# Nanobody substitutions against a DUF5675 domain-containing protein

Target, a DUF5675 domain-containing protein: MIEKPKASLLLIRDTFTDKSVVSKLYLNGEFYGHTLELPWNDNKKGISCIPKGVYEVKKRHTEKSKYKYEHLHILDVRDRELILMHIGNYPKNSKGCILLGNTRALNFVGESRKAFYRLMYDLGSFEEIELIIKNR

Starting nanobody, numbered sequentially along the chain like the target: QVQLVESGGGLVQPGRSLRLSCAASGYFDNYARMAWYRQAPGKQRELVASIRYSGSTNYADSVKGRFTISRDNGKNTVYLQMNSLKPEDTAVYYCNVGFGNYWGQGTQVTVSS

This is the structural model for those sequences.
């Protein structure tokens, strides 16, 4: 039986402020970039990042989306819906979603559009995508 | 560090039932998919059943209609109800989360006269 191609995203939260969490992202063990999320606020809709956990991720592209480019949907987040990875640089760009960038600063990730399009291109060959979220 | 602790295995006669459970404890607060695999001597580990946080399930053909997977999301615990057991079900049963990343130690199920 041929094993399906799998991508493993590892998100390690390392910098915590009252406005955000900035993290390192790895793809299949190799450093890939930085992410930005909202602070942990008891998993509350609209104001919290999602729980540390093991998640399945699907590519998402639909005419109904606010985001008119292919992006990522994080599945089966308890008590949450439509948690995405998408383009954005600041905490106000997230309602619980994960933002990717090539660089980081306090409460900020830079070059998000460039980083995100590169990630989507690199994920194009994989049928299964897993996301593991940890605190450092 | 994630600990997956299986229980409920044992020796039973054909046609009887067993209920396996696996509690996930430690580091993670959300497990999108939990699963049971089994491995008989000399064979490859095979998926028995999986269940998503949403309740959606998937079963191997060899156990459909006889086994039922369920989960308690509040306890991060997955269960496998095994009815109408056959000698062919004899194996070590493993709890799994992730795509092969986190495994329990296994619990032996032996179905024999």
């Amino acid at each position: 039986m041929i094993e399906k191609p799998k991508a493993s995203l590892l998100l390690i939260r390392d910098t915590f402020t009252d406005k955000s969490v900035v993290s390192k992202l790895y793809l299949n063990g190799e450093f890939y970039g930085h992410t930005l999320e909202l602070p942990w606020n008891d998993n509350k809709k609209g104001i919290s990042c999602i729980p540390k956990g093991v998640y399945e991720v699907k590519k998402r592209h639909t005419e109904k989306s606010k985001y008119k480019y292919e992006h990522l949907h994080i599945l089966d987040v308890r008590d949450r819906e439509l948690i995405l990875m998408h383009i954005g640089n600041y905490p106000k760009n997230s309602k619980g979603c994960i933002l990717l960038g090539n660089t980081r600063a306090l409460n900020f990730v830079g070059e998000s559009r460039k980083a995100f399009y590169r990630l989507m291109y690199d994920l194009g060959s994989f049928e299964e995508i897993e996301l593991i979220i940890k605190n450092r | 560090q994630v600990q997956l602790v299986e229980s409920g295995g044992g020796l039973v006669q054909p046609g009887r039932s067993l209920r396996l459970s696996c509690a996930a404890s430690g580091y993670f607060d959300n497990y999108a998919r939990m699963a049971w695999y089994r491995q008989a001597p000399g064979k490859q580990r095979e998926l028995v059943a999986s269940i998503r946080y949403s309740g959606s399930t998937n079963y191997a053909d060899s156990v459909k209609g006889r086994f039922t997977i369920s989960r308690d999301n509040g306890k991060n615990t997955v269960y496998l109800q095994m009815n109408s057991l056959k000698p062919e079900d004899t194996a070590v049963y493993y709890c799994n989360v992730g795509f092969g990343n986190y495994w329990g130690q296994g619990t032996q199920v032996t179905v024999s006269s």

All structures and binding outcomes here were predicted in silico, not measured.

## 1. A32→T and F99→W

A32→T with F99→W was worth a look, because it sharply impaired predicted binding. In the parent, CDR1 residue A32 made a backbone hydrogen bond with target V54 and lay against Y55, while CDR3 residue F99 contacted target K6, E128 and E130. The candidate had no reliable docked structure. Both side chains grew, so crowding was plausible at either site, and the parent was kept.

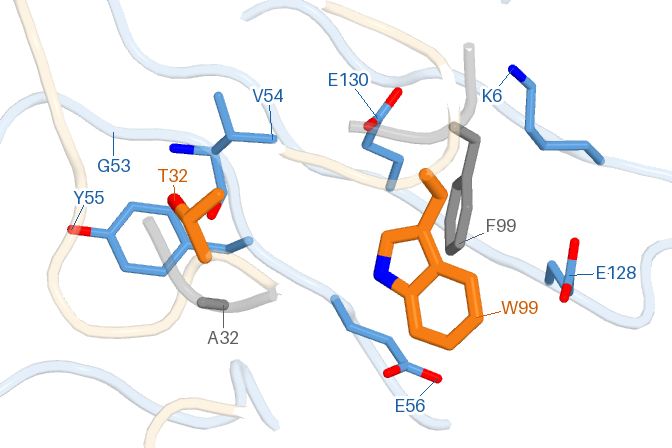
A32→T and F99→W overlaid on the parent's pose, with old side chains gray, new ones orange and target residues, including K6, V54, Y55 and E130, blue. In every panel, a dashed line is a polar contact in that particular model; the text follows the consensus of the predictions, so the two can differ.

## 2. D29→L and Y53→Q

Relative to the parent, D29→L with Y53→Q was predicted to be highly detrimental. D29 in CDR1 had bonded backbone to backbone with target K52, and Y53 in CDR2 had rested on target D76 and R78. The candidate could not be placed with confidence. Leucine might have changed the loop's shape, or glutamine offered too little surface, but the pair could not separate these explanations.

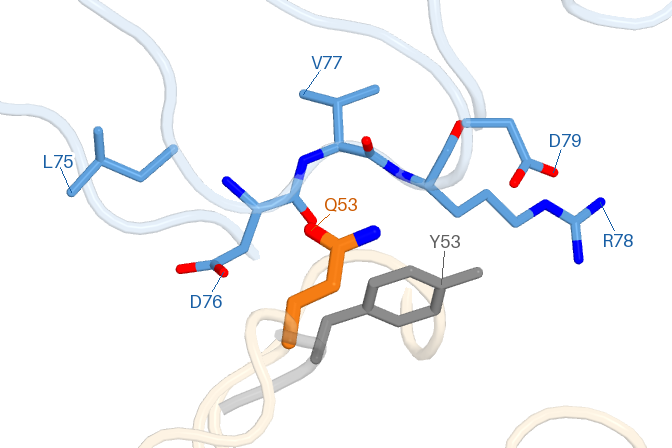
Y53→Q overlaid on the parent's pose, near target D76 and R78.

## 3. Y27→L and R52→S

The Y27→L, R52→S candidate was expected to bind far less avidly than the parent. Y27 in CDR1 had lain against target K52, K134 and N135 and hydrogen-bonded to the N135 backbone. Binder R52 in CDR2 had formed salt bridges with target E56 and D76. The substitutions removed an aromatic ring, its hydroxyl and a complementary charge, and no dependable binding mode emerged.

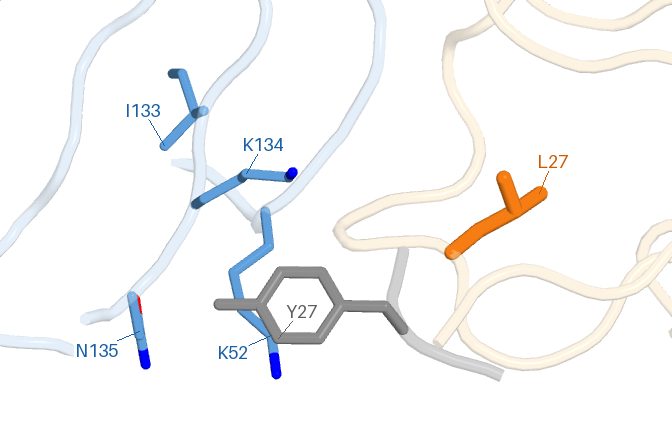
Y27→L overlaid on the parent's pose, near target K52, K134 and N135.

## 4. N30→E

N30→E: modelled binding deteriorated badly versus the parent. N30 in CDR1 had paired its backbone with target K52 and V54, leaned on Y55, and reached the backbone of D76 and R78 with side-chain hydrogen bonds. Glutamate is longer and lacks the amide's hydrogen-bond donor, which probably explained why this substitution alone left the placement uncertain.

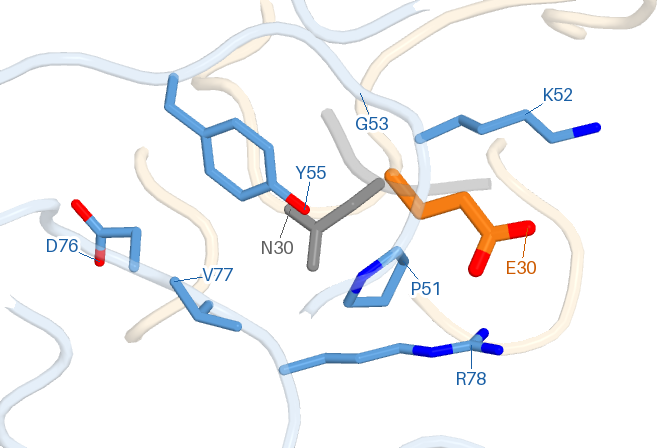
N30→E overlaid on the parent's pose, among target K52, Y55, D76 and R78.

## 5. S54→G

Predicted binding with S54→G held. This CDR2 residue only grazed target D76, whether serine or glycine, so its hydroxyl seemed to contribute little here. The substitution was not carried forward.

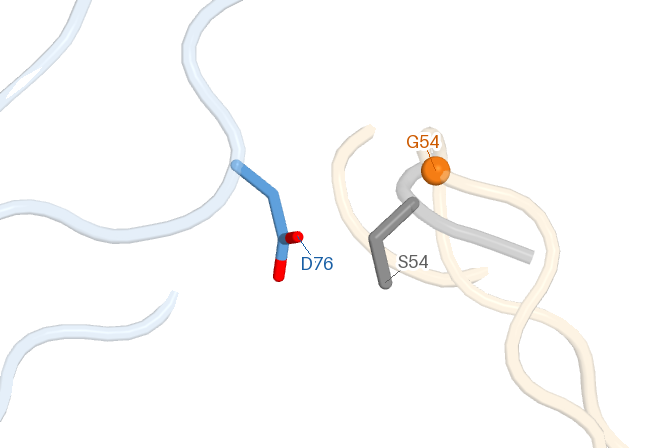
S54→G beside target D76.

## 6. F99→I

With F99→I in place, the binder appeared to match the parent in predicted binding. Isoleucine still lay against target K6, E128 and E130 and kept the backbone hydrogen bond to E130, though not to K6. An aromatic ring therefore seemed unnecessary here. The parent retained F99.

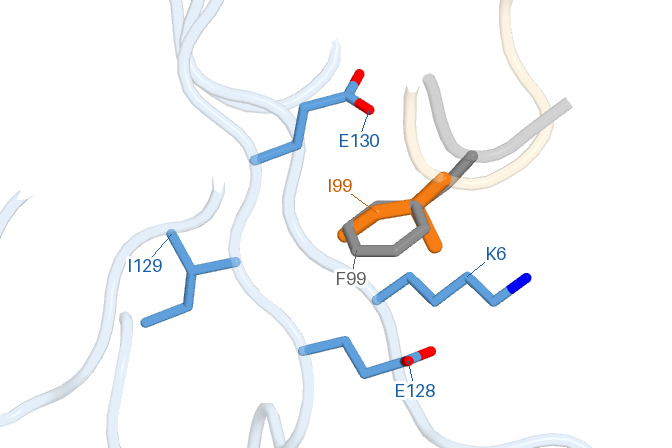
F99→I beside target K6, E128 and E130.

## 7. D29→P and Y53→H

D29→P with Y53→H merited a look, as it severely impaired computed binding. No credible complex was obtained. Proline restricts the backbone and has no amide hydrogen, which could have disturbed the pairing of binder position 29 with target K52. Histidine also put a smaller ring against target D76 and R78, so the cause remained open.

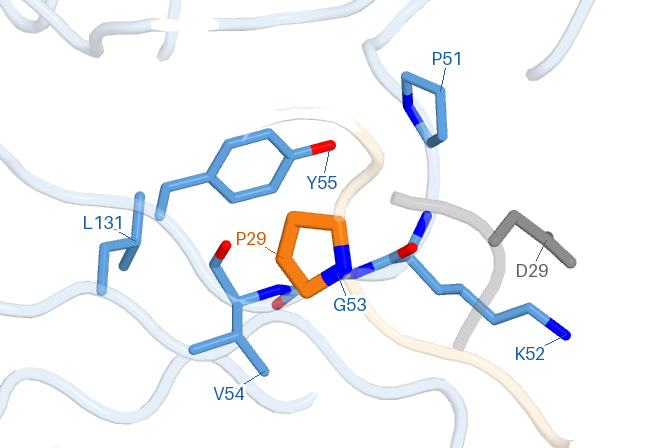
D29→P overlaid on the parent's pose, near target P51, K52 and G53.

## 8. Y53→F and F99→K

Y53→F with F99→K was predicted to be neutral relative to the parent. F53 rested on target D76 and R78 as tyrosine had, suggesting the hydroxyl was dispensable. K99 kept the backbone hydrogen bonds to target K6 and E130 and traded ring packing for a salt bridge with E128. The backbone of binder N73 also gained a hydrogen bond to target R78. With no net gain, neither substitution was kept.

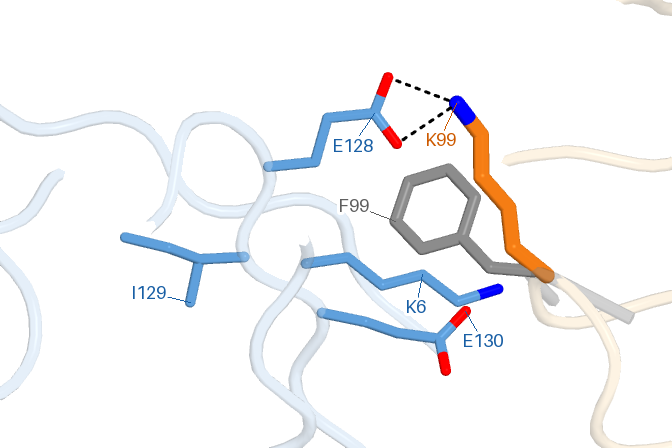
F99→K beside target K6, E128 and E130.

## 9. N30→V

The N30→V candidate was predicted to bind much less avidly than the parent, and its position on the target was unresolved. Valine is near asparagine in size, but it is branched and its side chain cannot hydrogen-bond to the backbone of target D76 and R78. Together with the glutamate result, this suggested that both shape and polar chemistry mattered at binder position 30.

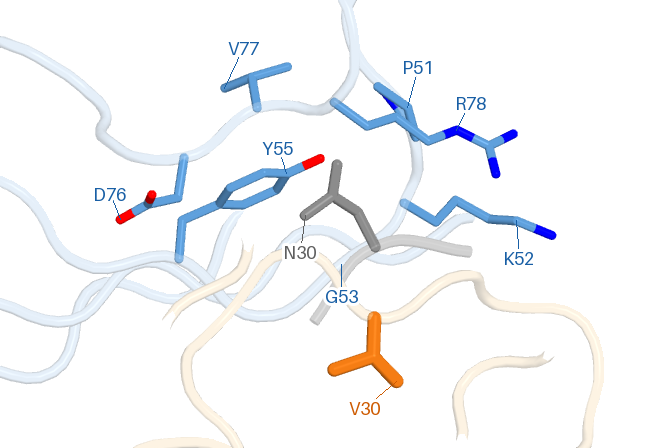
N30→V overlaid on the parent's pose, among target Y55, D76 and R78.

## 10. N30→R and A32→E

N30→R and A32→E: computed binding fell far below the parent's, with no trustworthy docking. Both original residues had paired with the backbone of target V54 and lain against Y55. Long, charged side chains probably fitted poorly so close to this strand, although either substitution might have sufficed for the loss.

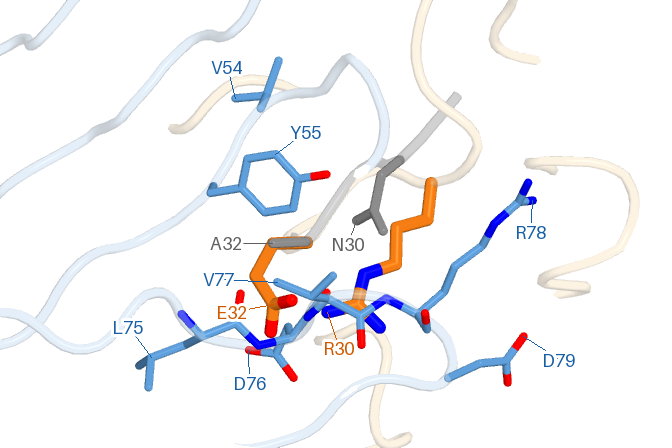
N30→R and A32→E overlaid on the parent's pose, near target V54, Y55, D76 and R78.

## 11. Y53→R and N101→K

Predicted binding with Y53→R and N101→K improved. R53 kept the packing on target D76 and R78, despite bringing its positive charge near R78. In CDR3, K101 gave up asparagine's hydrogen bond to target E130 and settled against I132. Binder F99 gained contact with target I129, while binder R52 lost its packing on D76.

The added hydrophobic contact may have helped, but neither substitution could be credited alone. This candidate became the parent.

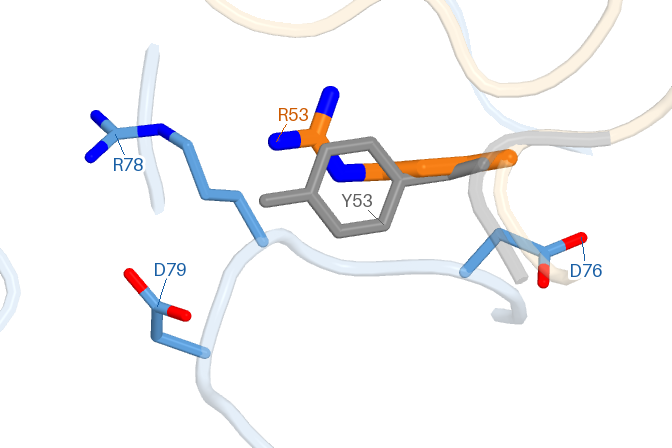
Y53→R beside target D76, R78 and D79.

## 12. N30→L and R52→Y

With N30→L and R52→Y in place, the binder appeared to fall far short of the new parent in predicted binding. Leucine resembles asparagine in outline but cannot make its side-chain hydrogen bonds to the target backbone. Tyrosine removed the charge with which binder R52 had engaged target E56 and D76. Either loss could have explained the lack of a convincing complex.

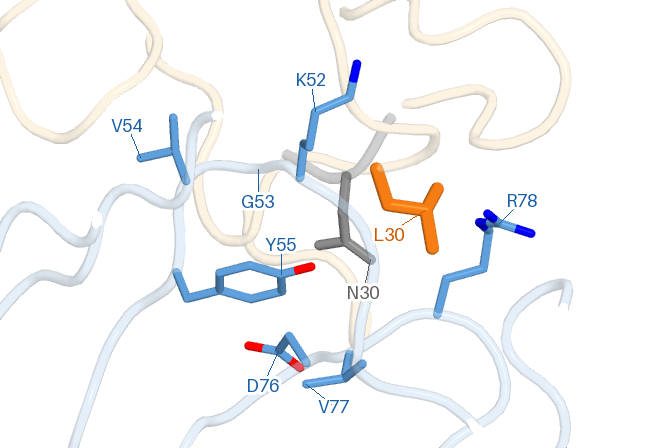
N30→L overlaid on the parent's pose, among target V54, Y55, D76 and R78.

## 13. V97→L and K101→T

V97→L with K101→T was worth a look, because it improved predicted binding. Binder position 97, in CDR3, made no consistent target contact with either side chain. T101 exchanged lysine's packing on target I132 for hydrogen bonds to K6 and E130, which suited a hydroxyl able to both donate and accept. Binder R52 regained packing on target D76 but came near the like-charged K58, and the backbone of binder S54 bonded to D76.

Threonine offered the more direct explanation, though an indirect effect of leucine was possible. Both were carried forward.

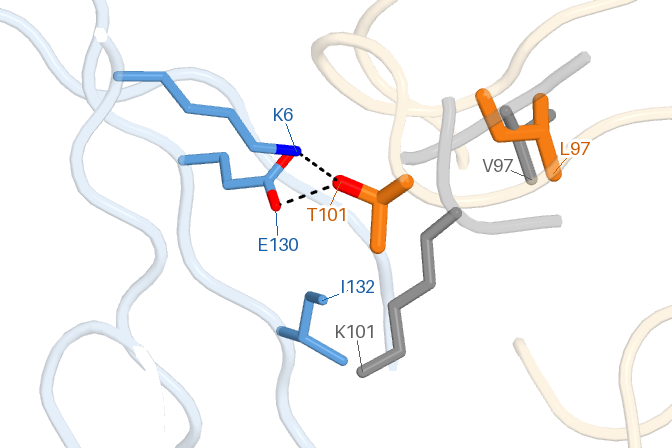
V97→L and K101→T, with target K6, E130 and I132.

## 14. A32→G

Relative to the parent, A32→G was predicted to be beneficial. Glycine kept the backbone hydrogen bond with target V54 and gave up alanine's contact with Y55. Binder L97 now reached target V54 and T101 packed against E130, while binder R52 lost its packing on D76 and S54 its hydrogen bond there.

Removing the methyl group may have let CDR3 settle closer, consistent with the poor showing of the pairs containing T32 or E32. This candidate became the parent.

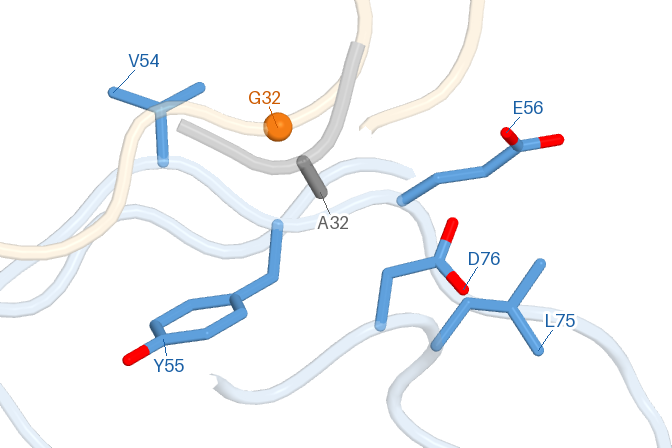
A32→G beside target V54, Y55 and E56.

## 15. Y31→D and F99→L

The Y31→D, F99→L candidate was expected to bind far less avidly than the parent, although it still docked. Position 31 in CDR1 only brushed target V54 before and after. L99 kept the backbone hydrogen bonds to target K6 and E130 and packed on K6, E128 and E130, but lost phenylalanine's contacts with E56 and I129. Binder R53 also lost its packing on target D76.

These modest changes did not explain so large a drop. Isoleucine had been tolerated at position 99 in an earlier parent, so Y31 may have supported the CDR1 loop's shape. Neither substitution was kept.

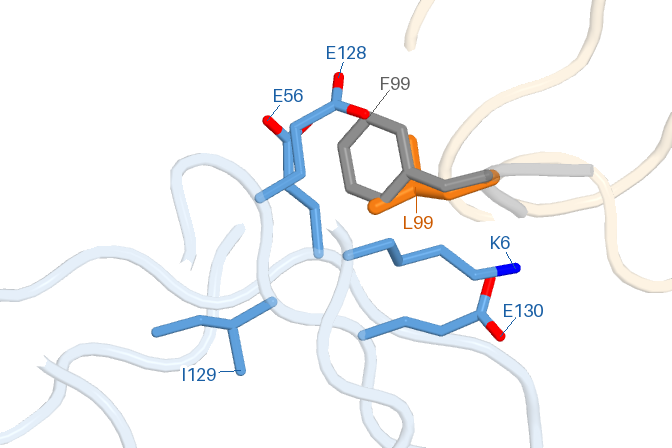
F99→L beside target K6, E56, E128, I129 and E130.

## 16. R52→Y and R53→G

R52→Y and R53→G: modelled binding deteriorated steeply versus the parent, leaving no well-defined complex. The pair removed binder R52's salt bridge with target E56 and R53's packing on target D76 and R78. Any relief of repulsion from target K58 and R78 apparently did not compensate.

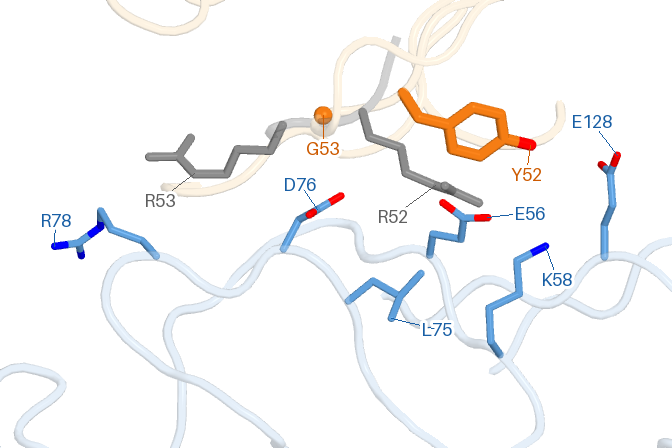
R52→Y and R53→G overlaid on the parent's pose, near target E56, K58, D76 and R78.

## What this target wants from a binder

Candidate 14 was the best overall, carrying A32→G, Y53→R, V97→L and N101→T. It had a confidently modelled interface and far better predicted binding than the starting nanobody.

Final sequence: QVQLVESGGGLVQPGRSLRLSCAASGYFDNYGRMAWYRQAPGKQRELVASIRRSGSTNYADSVKGRFTISRDNGKNTVYLQMNSLKPEDTAVYYCNLGFGTYWGQGTQVTVSS

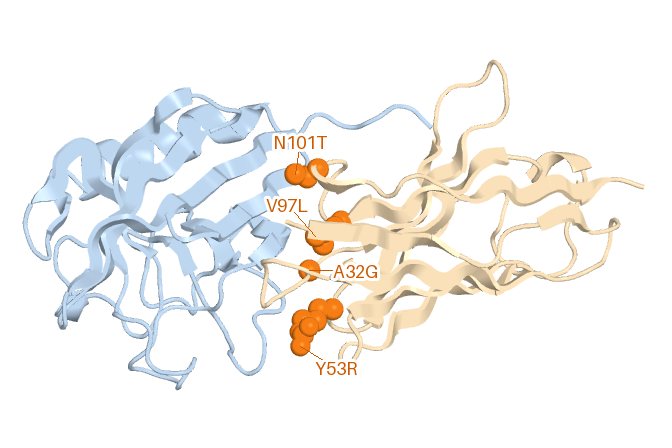
The final complex, with the target pale blue, the binder pale orange and side chains that differ from the start as orange spheres.

The predictions favored a CDR1 whose backbone paired with target K52 and V54 through D29, N30 and G32. Asparagine at 30, whose amide reached the backbone of target D76 and R78, was the clearest requirement, and glycine outdid alanine at 32. Binder Y27 and F28 provided aromatic cover around target K52 and K134, although neither was tested alone.

In CDR2, the predictions favored arginine at 52 opposite target E56 and a large side chain at 53 across D76 and R78. Every candidate lacking R52 did poorly, but each carried a second substitution.

In CDR3, the best design placed hydrophobic L97 and Y102 against target V54, and the small, polar T101 by K6 and E130. Position 99 bonded through its backbone and accepted isoleucine or, alongside F53, lysine.

The predictions argued against replacing N30 or adding bulk at 32. On the weaker evidence of paired substitutions, they also disfavored removing the charge at 52 or changing Y27, D29 or Y31.